Biochemist: Two sequences to begin with. The target is a bacterial ester cyclase: MSRDNATIVRQFVDDVITQGNIEAAGKYIWEDVVEQVPLPGQGPGLEGLKDILRAMRTGFPDIVFSIQEQITEHDKVASRFEWTGTHNGEFLGIPATGRPVRVWGIVIDRLEEGRIKDTRIIMDTMSLMGQLGVLPPPPTP
The binder is a 64-residue miniprotein, and this is its starting form: QELPLEKFNFQPNDQFYYFLIQHLYRMALELGIPEEEFEKILEKYPNDGKKVTRDAVKLVQKAQ

Folding the sequences together gives this model.
Amino acid sequence: MSRDNATIVRQFVDDVITQGNIEAAGKYIWEDVVEQVPLPGQGPGLEGLKDILRAMRTGFPDIVFSIQEQITEHDKVASRFEWTGTHNGEFLGIPATGRPVRVWGIVIDRLEEGRIKDTRIIMDTMSLMGQLGVLPPPPTP
Amino acid sequence: QELPLEKFNFQPNDQFYYFLIQHLYRMALELGIPEEEFEKILEKYPNDGKKVTRDAVKLVQKAQ
């Protein structure tokens, strides 16, 4: 095994999400991957995940997904992330607003033989909707 | 008053859209948009939360 699991996750995020090489996702993710917390409209498996990534890049063509910290335990990698982008395309039905967004979250990936086999994610979707102007902004701390 | 989405034969397959569209309806009322205009959007797309969201956001944005 020439790479550790945390490195594989970082490479996936950079190569597929930030750089937009979505058709390369199978290099990092099993075809039968299970998303345990699917986003709205996400279908099953690798193709469902790729559809969500395409939707994000359509809505935010300049998306940058940055891992802030990682914790590893056995076959799992927990990544705290922050992504940024400009809302310049339709996303979740919401027409482009031109607004910049900054969204944080946590994802836990379980890897088998160097590829993600199941995953669960949470991101601050309420804050995202508030930044887009379609919900009241969240309370300031 | 909130729009009871069930009475308009609107049943999106994701709770996210139910939540978002309720807020968009509330925003429309606060902006003085006639309730009938929002109701037409719901009737046009009875199962498609994404398309309702698109048209509802456009409706709200034009009134702002």
Where does the binder sit?

Structural biologist: Against a mostly greasy patch of the target. Loops supply Pro40, Leu92, Gly93, Pro95, Val134 and Leu135, and a helix adds Met129. The binder meets them with its helix 1, its helix 3 and a loop residue, Asp14. Everything here is computed, not measured: the structures are predicted, and each mutation is judged by how favorably a structure prediction model rates the interface.

Biochemist: Take p.Phe16Ile and p.His23Ile on helix 1, with p.Lys50His early in helix 3. How does that variant do?

Structural biologist: It is a much poorer predicted binder, so the parent stays. In the parent, the binder's Phe16 lies against Pro40, Leu92 and Met129, His23 against Leu135, and Lys50 against Gly93. The variant has no reliably predicted placement on the target. Isoleucine lacks phenylalanine's flat aromatic ring, which may matter at 16, but three mutations share the result.

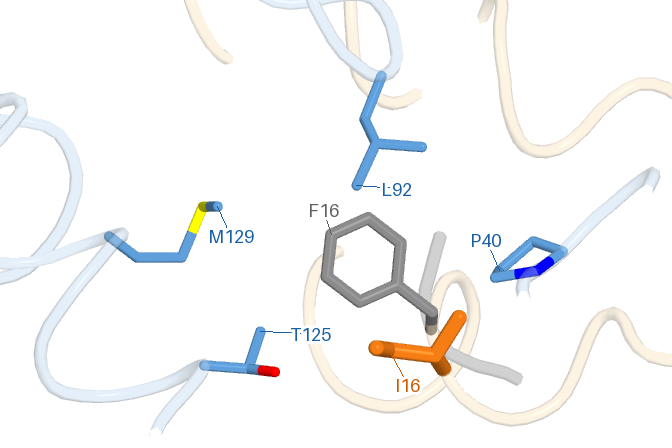
Close-up of p.Phe16Ile, with the old side chain in gray, the new one in orange and the target's Pro40, Leu92, Thr125 and Met129 in blue. Each close-up shows one of several predicted models, with close polar atoms joined by dashes; the description keeps to bonds found in a majority of the models.

Biochemist: Next, p.Leu3Ile in the N-terminal loop, p.Leu31Ala at the far end of helix 1 and p.Tyr45His in a later loop.

Structural biologist: That variant performs about as well in silico as the parent, which is kept. None of the three residues has a lasting contact with the target before or after, which probably explains the small effect.

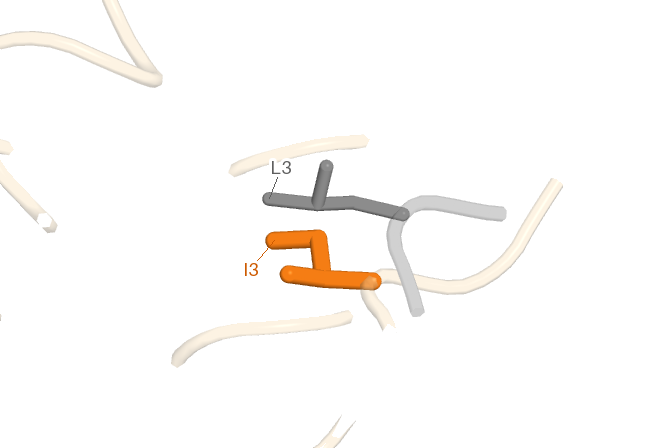
Close-up of p.Leu3Ile, with the old binder laid onto the new pose and no target residue close enough to be drawn.

Biochemist: And p.Leu20Tyr on helix 1, combined with p.Arg54Ile and p.Val57His on helix 3?

Structural biologist: It underperforms the parent in silico and is dropped. Leu20 normally nestles against the target's Val134 and Leu135, and Val57 against Pro95 and Val134. Arg54 rests on Gly93 and also hydrogen-bonds to it, backbone to backbone. With all three changed, the predicted pose is no longer trustworthy. Tyrosine is bulkier than leucine and may not fit at 20, though the blame can't be divided.

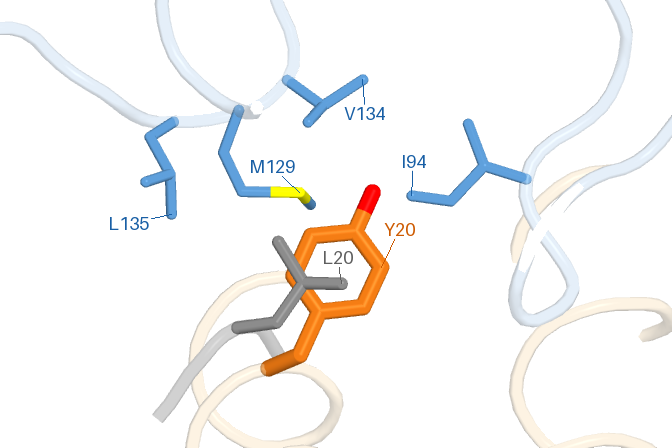
Close-up of p.Leu20Tyr beside the target's Ile94, Met129, Val134 and Leu135.

Biochemist: What about p.Asp14Asn in the loop before helix 1, p.Phe16Ile again, and p.Lys58Arg on helix 3?

Structural biologist: A much poorer predicted binder; the parent stands. Asp14 and Phe16 both touch Pro40 in the parent, and Lys58 lies along Pro95. The model can't place the variant with confidence. Lys58Arg keeps the positive charge and Asp14Asn removes a negative one, so the lost aromatic ring at 16 is again a reasonable suspect, but only a suspect.

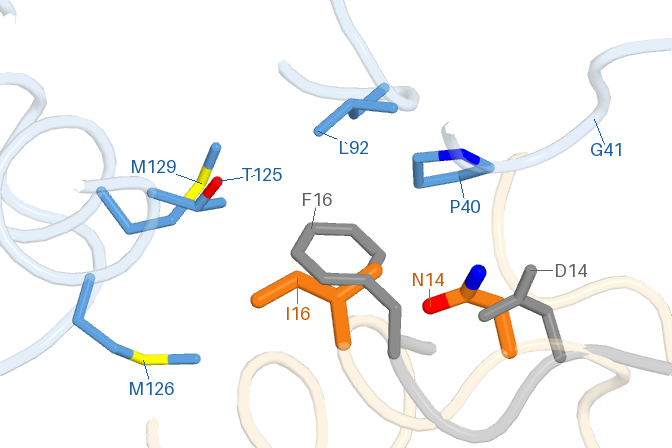
Close-up of p.Phe16Ile and p.Asp14Asn near the target's Pro40, Gly41, Leu92, Thr125, Met126 and Met129.

Biochemist: Now p.Arg26Pro within helix 1, p.Asn47Asp in a loop and p.Val52Ala on helix 3.

Structural biologist: This one falls far below the parent in silico and goes no further. None of these residues holds the target steadily in the parent, yet the variant has no dependable pose. Proline tends to disrupt the middle of a helix, so Arg26Pro may damage the binder's own fold, although the other two mutations aren't ruled out.

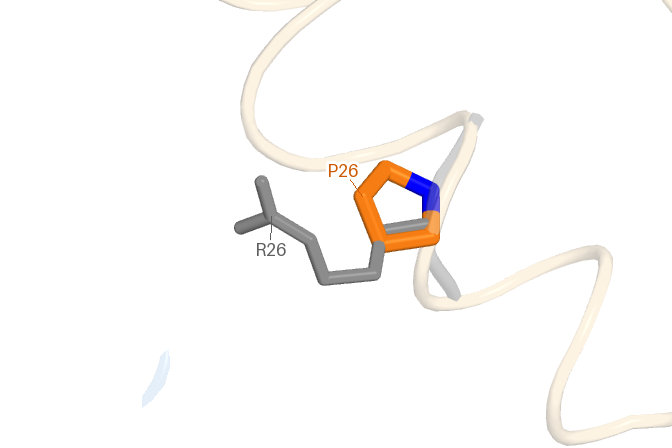
Close-up of p.Arg26Pro, with the variant laid onto the earlier design's pose and no target residue close enough to be drawn.

Biochemist: Position 20 again, this time by itself: p.Leu20Ser.

Structural biologist: It is a poorer predicted binder, and the parent keeps its leucine. Leu20's contacts with Val134 and Leu135 can't be traced in the variant, whose pose is uncertain. Serine is small and polar, so it probably gives this greasy part of the target too little to hold. Here the effect belongs to one mutation.

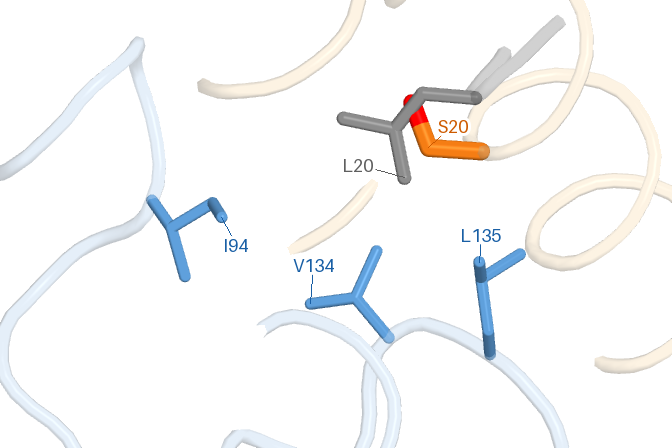
Close-up of p.Leu20Ser near the target's Ile94, Val134 and Leu135.

Biochemist: One helical turn further along is p.His23Ser, also alone.

Structural biologist: That variant is a better predicted binder and becomes the parent. Histidine's contact with Leu135 goes, and the serine side chain hydrogen-bonds to the backbone of Val134. Neighbors shift as well: Tyr17's side chain now hydrogen-bonds to the backbone of Leu92, Leu20 trades Leu135 for Ile94, and Met27 reaches Val134. A small polar side chain seems to suit this spot, perhaps by letting the helix settle differently.

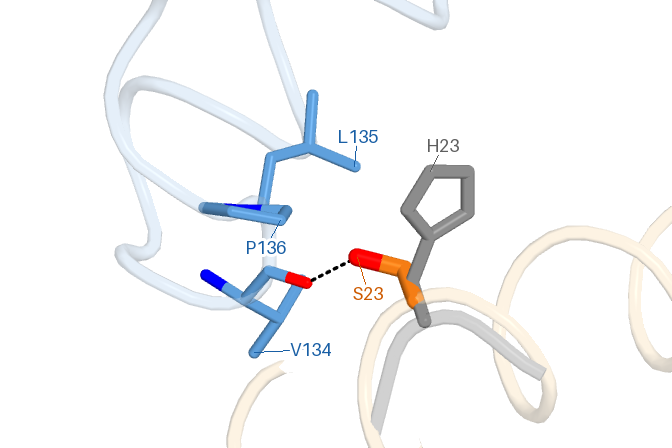
Close-up of p.His23Ser near the target's Val134, Leu135 and Pro136.

Biochemist: With Ser23 in place, consider p.Phe10Leu in the N-terminal loop, plus p.Val57Thr and p.Gln61Arg on helix 3.

Structural biologist: The variant outperforms the parent in silico, and all three mutations are carried forward. Residue 10 is away from the target either way, and residue 57 stays against Pro95. The clearest change is at 61: glutamine only grazes Thr97, while arginine lies on Pro95 and its side chain hydrogen-bonds to the backbone of Pro95 and Ala96. Leu24 also gains Val134, while Asp14 loses Pro40 and Phe16 loses Met129. Arginine's long, polar side chain is a plausible source of the gain, not a proven one.

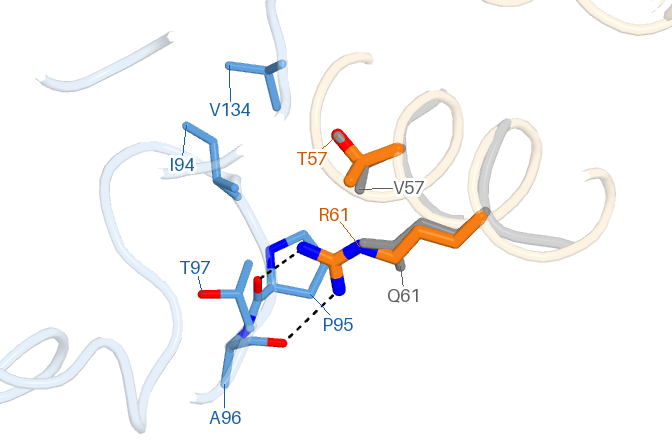
Close-up of p.Gln61Arg and p.Val57Thr near the target's Ile94, Pro95, Ala96, Thr97 and Val134.

Biochemist: Does p.Phe19Ile on helix 1 change anything?

Structural biologist: Yes, it makes a poorer predicted binder, so Phe19 is retained. The contacts don't explain why. Phe19 has no steady hold on the target in this parent, and isoleucine just grazes Leu135. Elsewhere, Phe16 gains Met129, Leu20 gains Leu135 and Arg54 gains Gly93, while Met27 loses Pro136 and Thr53 loses Ile94.

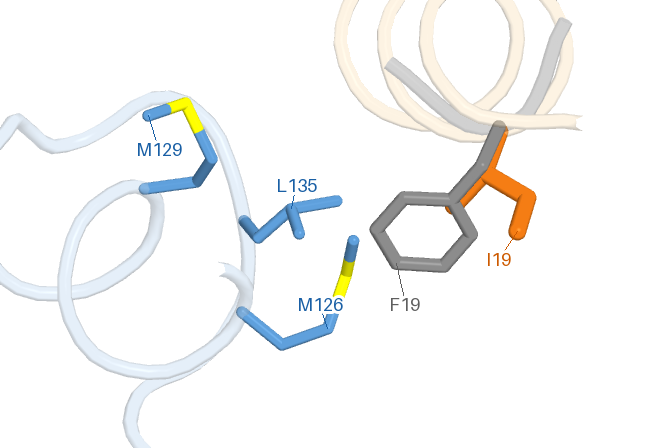
Close-up of p.Phe19Ile near the target's Met126, Met129 and Leu135.

Biochemist: Then p.Tyr17Phe and p.Leu20Tyr on helix 1, with p.Thr53Ile on helix 3.

Structural biologist: A much poorer predicted binder, and the parent is unchanged. Tyr17 touches Pro40 and Leu92 and hydrogen-bonds to Leu92's backbone; Leu20 sits on Ile94 and Val134, and Thr53 on Gly93 and Ile94. No firm pose survives the three mutations. Phenylalanine has no hydroxyl to replace tyrosine's hydrogen bond, which could contribute, but the share of each mutation is unknown.

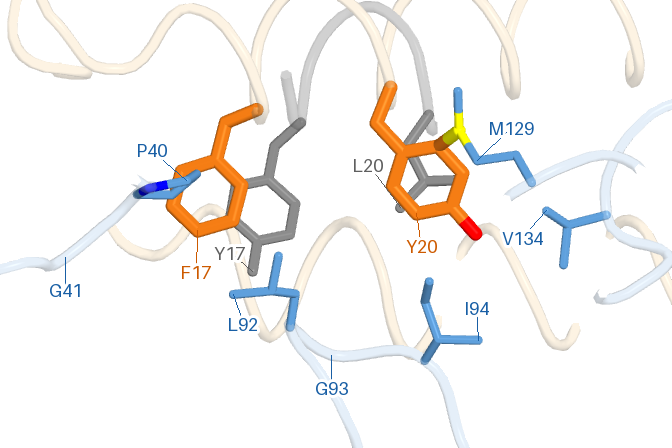
Close-up of p.Leu20Tyr and p.Tyr17Phe near the target's Pro40, Gly41, Leu92, Gly93, Ile94, Met129 and Val134.

Biochemist: Let's turn to p.Glu30Gly and p.Leu31Ala at the end of helix 1, and p.Lys58Leu on helix 3.

Structural biologist: Together they give a better predicted binder than the parent, and all three are kept. Residues 30 and 31 have no steady target contact before or after. Residue 58 lies on Pro95 in both versions, but leucine offers that proline a greasy surface without lysine's charge, which may help. Phe16 also regains Met129. The gain still belongs to the set.

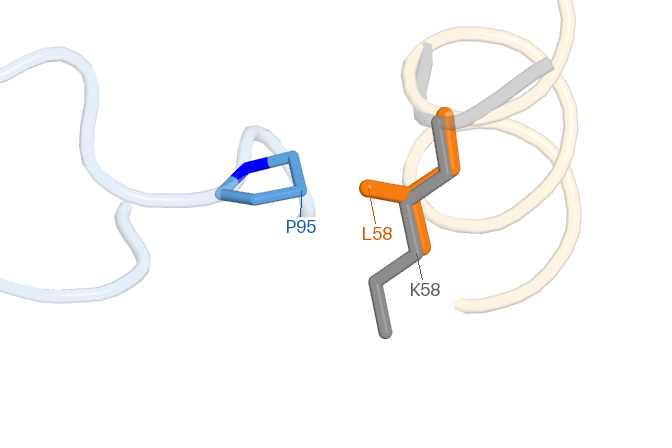
Close-up of p.Lys58Leu near the target's Pro95.

Biochemist: Against that new parent, how do p.Leu20Tyr, p.Leu24Thr and p.Arg61Thr fare?

Structural biologist: Much worse in silico; none is adopted. The parent has Leu20 on Ile94 and Val134, Leu24 on Val134, and Arg61 on Pro95 with its hydrogen bonds to the backbone of Pro95 and Ala96. The variant's pose is unreliable. Threonine is too short to stand in for arginine's reach, so losing that anchor may matter, alongside the two leucine changes.

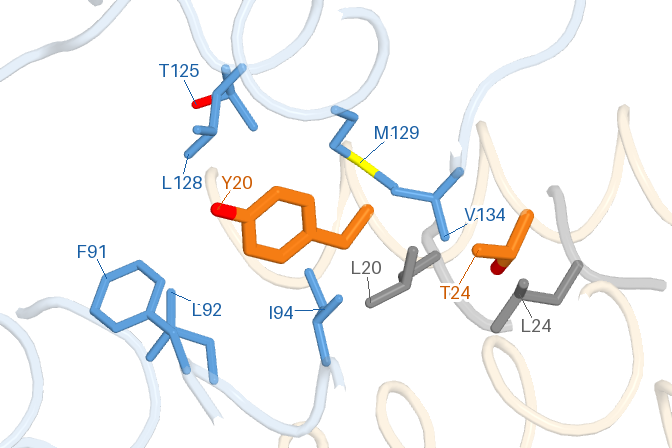
Close-up of p.Leu20Tyr and p.Leu24Thr near the target's Phe91, Leu92, Ile94, Thr125, Leu128, Met129 and Val134.

Biochemist: And p.Ser23Asp on helix 1, with p.Arg54Gln and p.Leu58Phe on helix 3?

Structural biologist: The predicted binder is much poorer, and the parent remains. Ser23's side chain holds the backbone of Val134, Arg54 pairs with Gly93 through its backbone, and Leu58 covers Pro95. None of this can be confirmed in the variant's uncertain pose. Aspartate brings a negative charge to a largely greasy surface, a possible penalty that the other two mutations keep from being certain.

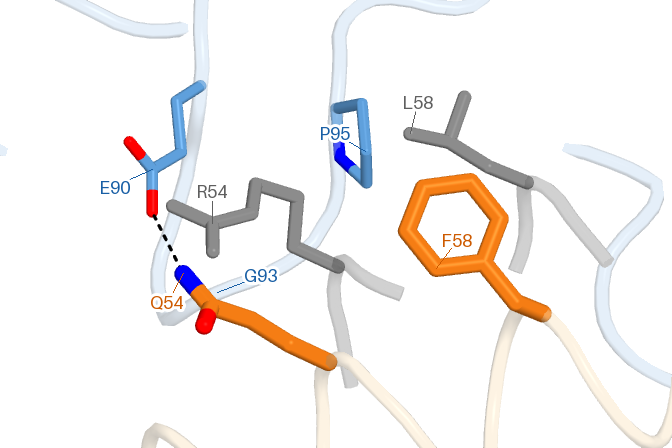
Close-up of p.Arg54Gln and p.Leu58Phe near the target's Glu90, Gly93 and Pro95.

Biochemist: Next come p.Tyr17Lys and p.Leu24Ala on helix 1, and p.Thr53Ser on helix 3.

Structural biologist: It trails the parent by a wide margin in silico and is set aside. At stake are Tyr17's contacts with Pro40 and Leu92 and its hydrogen bond to Leu92's backbone, Leu24's hold on Val134, and Thr53's place against Gly93 and Ile94. The model finds no convincing pose. Lysine swaps an aromatic ring for a charged chain, a likely handicap beside Pro40 and Leu92, though not a separable one.

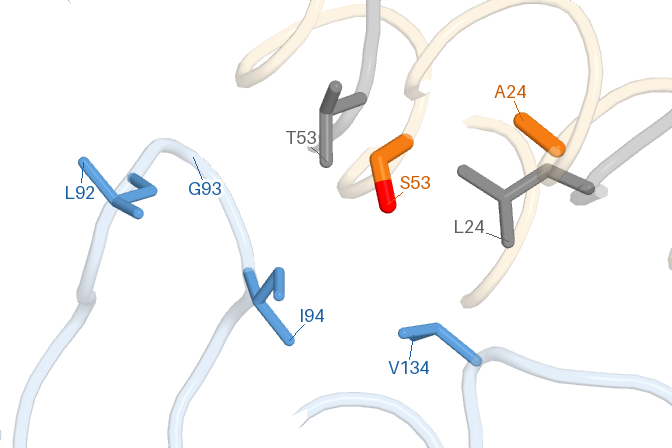
Close-up of p.Thr53Ser and p.Leu24Ala, with the variant laid onto the earlier design's pose near the target's Leu92, Gly93, Ile94 and Val134.

Biochemist: What if the aromatics are shuffled on helix 1: p.Phe16Tyr, p.Tyr17Phe and p.Phe19Tyr?

Structural biologist: The result is a poorer predicted binder, so the parent's arrangement stays. This time the contacts can be compared. Tyr16 keeps Pro40, Leu92 and Met129 but loses Thr125. Phe17 keeps Pro40 but loses Leu92, including the hydrogen bond to its backbone. Tyr19 loses Met126 and Leu135. The missing hydroxyl at 17 fits the lost hydrogen bond, but the drop can't be assigned to one position.

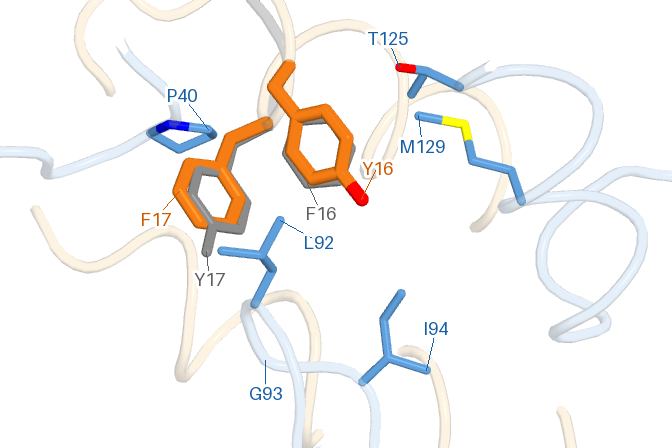
Close-up of p.Phe16Tyr and p.Tyr17Phe near the target's Pro40, Leu92, Gly93, Ile94, Thr125 and Met129.

Biochemist: Now a single mutation near the end of helix 3, p.Arg61Trp.

Structural biologist: On its own, it makes a much poorer predicted binder, and Arg61 stays. The parent's arginine touches Pro95 and hydrogen-bonds to the backbone of Pro95 and Ala96; the variant has no reliable pose. Tryptophan is large and aromatic but lacks arginine's charge and much of its hydrogen-bonding capacity, which probably counts here.

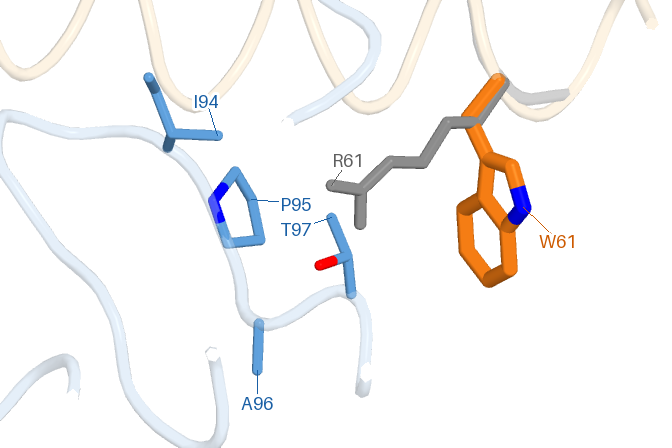
Close-up of p.Arg61Trp, with the variant laid onto the earlier design's pose near the target's Ile94, Pro95, Ala96 and Thr97.

Biochemist: At the other end of that helix, what does p.Lys50Pro do?

Structural biologist: Very little: the variant is level with the parent as a predicted binder, and the parent is kept. Lys50 rests on Gly93, whereas proline only brushes Leu92 and Gly93. Lysine's charge therefore seems to add little here.

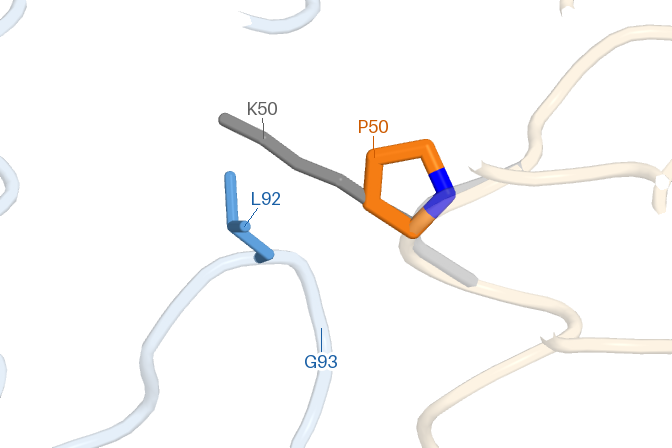
Close-up of p.Lys50Pro near the target's Leu92 and Gly93.

Biochemist: And p.Phe16Tyr with p.Ser23Asp on helix 1, plus p.Arg61Lys on helix 3?

Structural biologist: A much poorer predicted binder, with nothing carried forward. Phe16 spans Pro40, Leu92, Thr125 and Met129 in the parent, Ser23 holds Val134's backbone, and Arg61 grips Pro95 and Ala96. The variant's pose is too uncertain to show which of these fails. Lysine keeps the positive charge at 61, so charge alone may not be enough there, but the mutations are not separated.

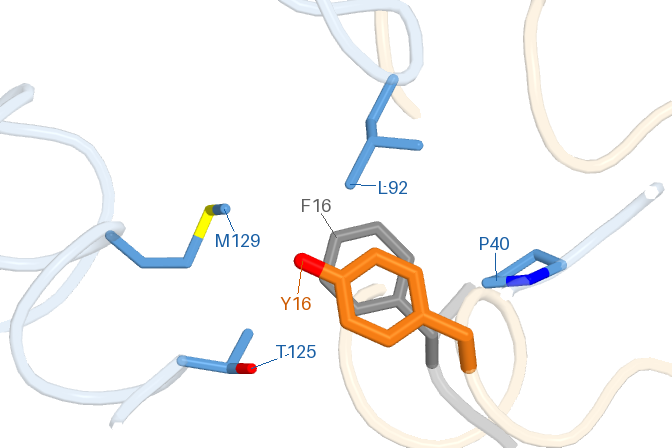
Close-up of p.Phe16Tyr near the target's Pro40, Leu92, Thr125 and Met129.

Biochemist: Which design stands at the end?

Structural biologist: The parent that gained p.Glu30Gly, p.Leu31Ala and p.Lys58Leu, on top of p.His23Ser, p.Phe10Leu, p.Val57Thr and p.Gln61Arg. It is a far better predicted binder than the starting design, with a confidently predicted interface. Its sequence: QELPLEKFNLQPNDQFYYFLIQSLYRMALGAGIPEEEFEKILEKYPNDGKKVTRDATLLVRKAQ

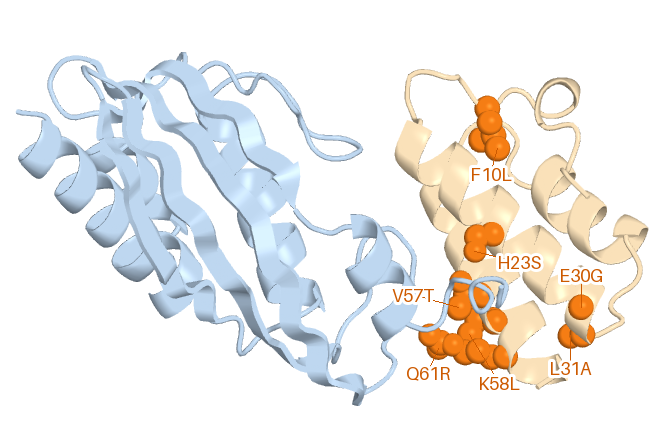
The whole final complex, with the target in pale blue, the binder in pale orange and the side chains that differ from the start as orange spheres.

Biochemist: So what does this target want from a binder?

Structural biologist: The predictions favor a greasy helix 1 with a few well-placed polar groups. Phe16 should stay aromatic and probably phenylalanine, since both isoleucine and tyrosine appear only in losing combinations. Tyr17 offers a ring for Pro40 and Leu92 and a hydroxyl for Leu92's backbone. Leu20 has the firmer case: serine alone is worse, and tyrosine loses in every combination tried. Phe19 is also worth keeping, since isoleucine alone is worse, even if the contacts don't say why. Leu24 and Met27 add greasy contact around Val134.

Biochemist: And the polar positions?

Structural biologist: Position 23 favors small, uncharged serine, which reaches Val134's backbone; aspartate appears only in failing sets. On helix 3, position 61 favors arginine for Pro95 and Ala96. Tryptophan alone is much worse, while threonine and lysine lose in company. Leucine at 58 looks suited to Pro95, though it arrived with other mutations. Thr53 and the backbone of Arg54 meet Gly93, and changes there were tried only in losing combinations. Position 50 is more forgiving.

Biochemist: What should a designer avoid?

Structural biologist: The predictions advise against shrinking Leu20, replacing Arg61 with a bulky aromatic and, more tentatively, placing proline inside helix 1 or an acid at 23. Whether any of these designs truly binds remains unknown until someone tests it.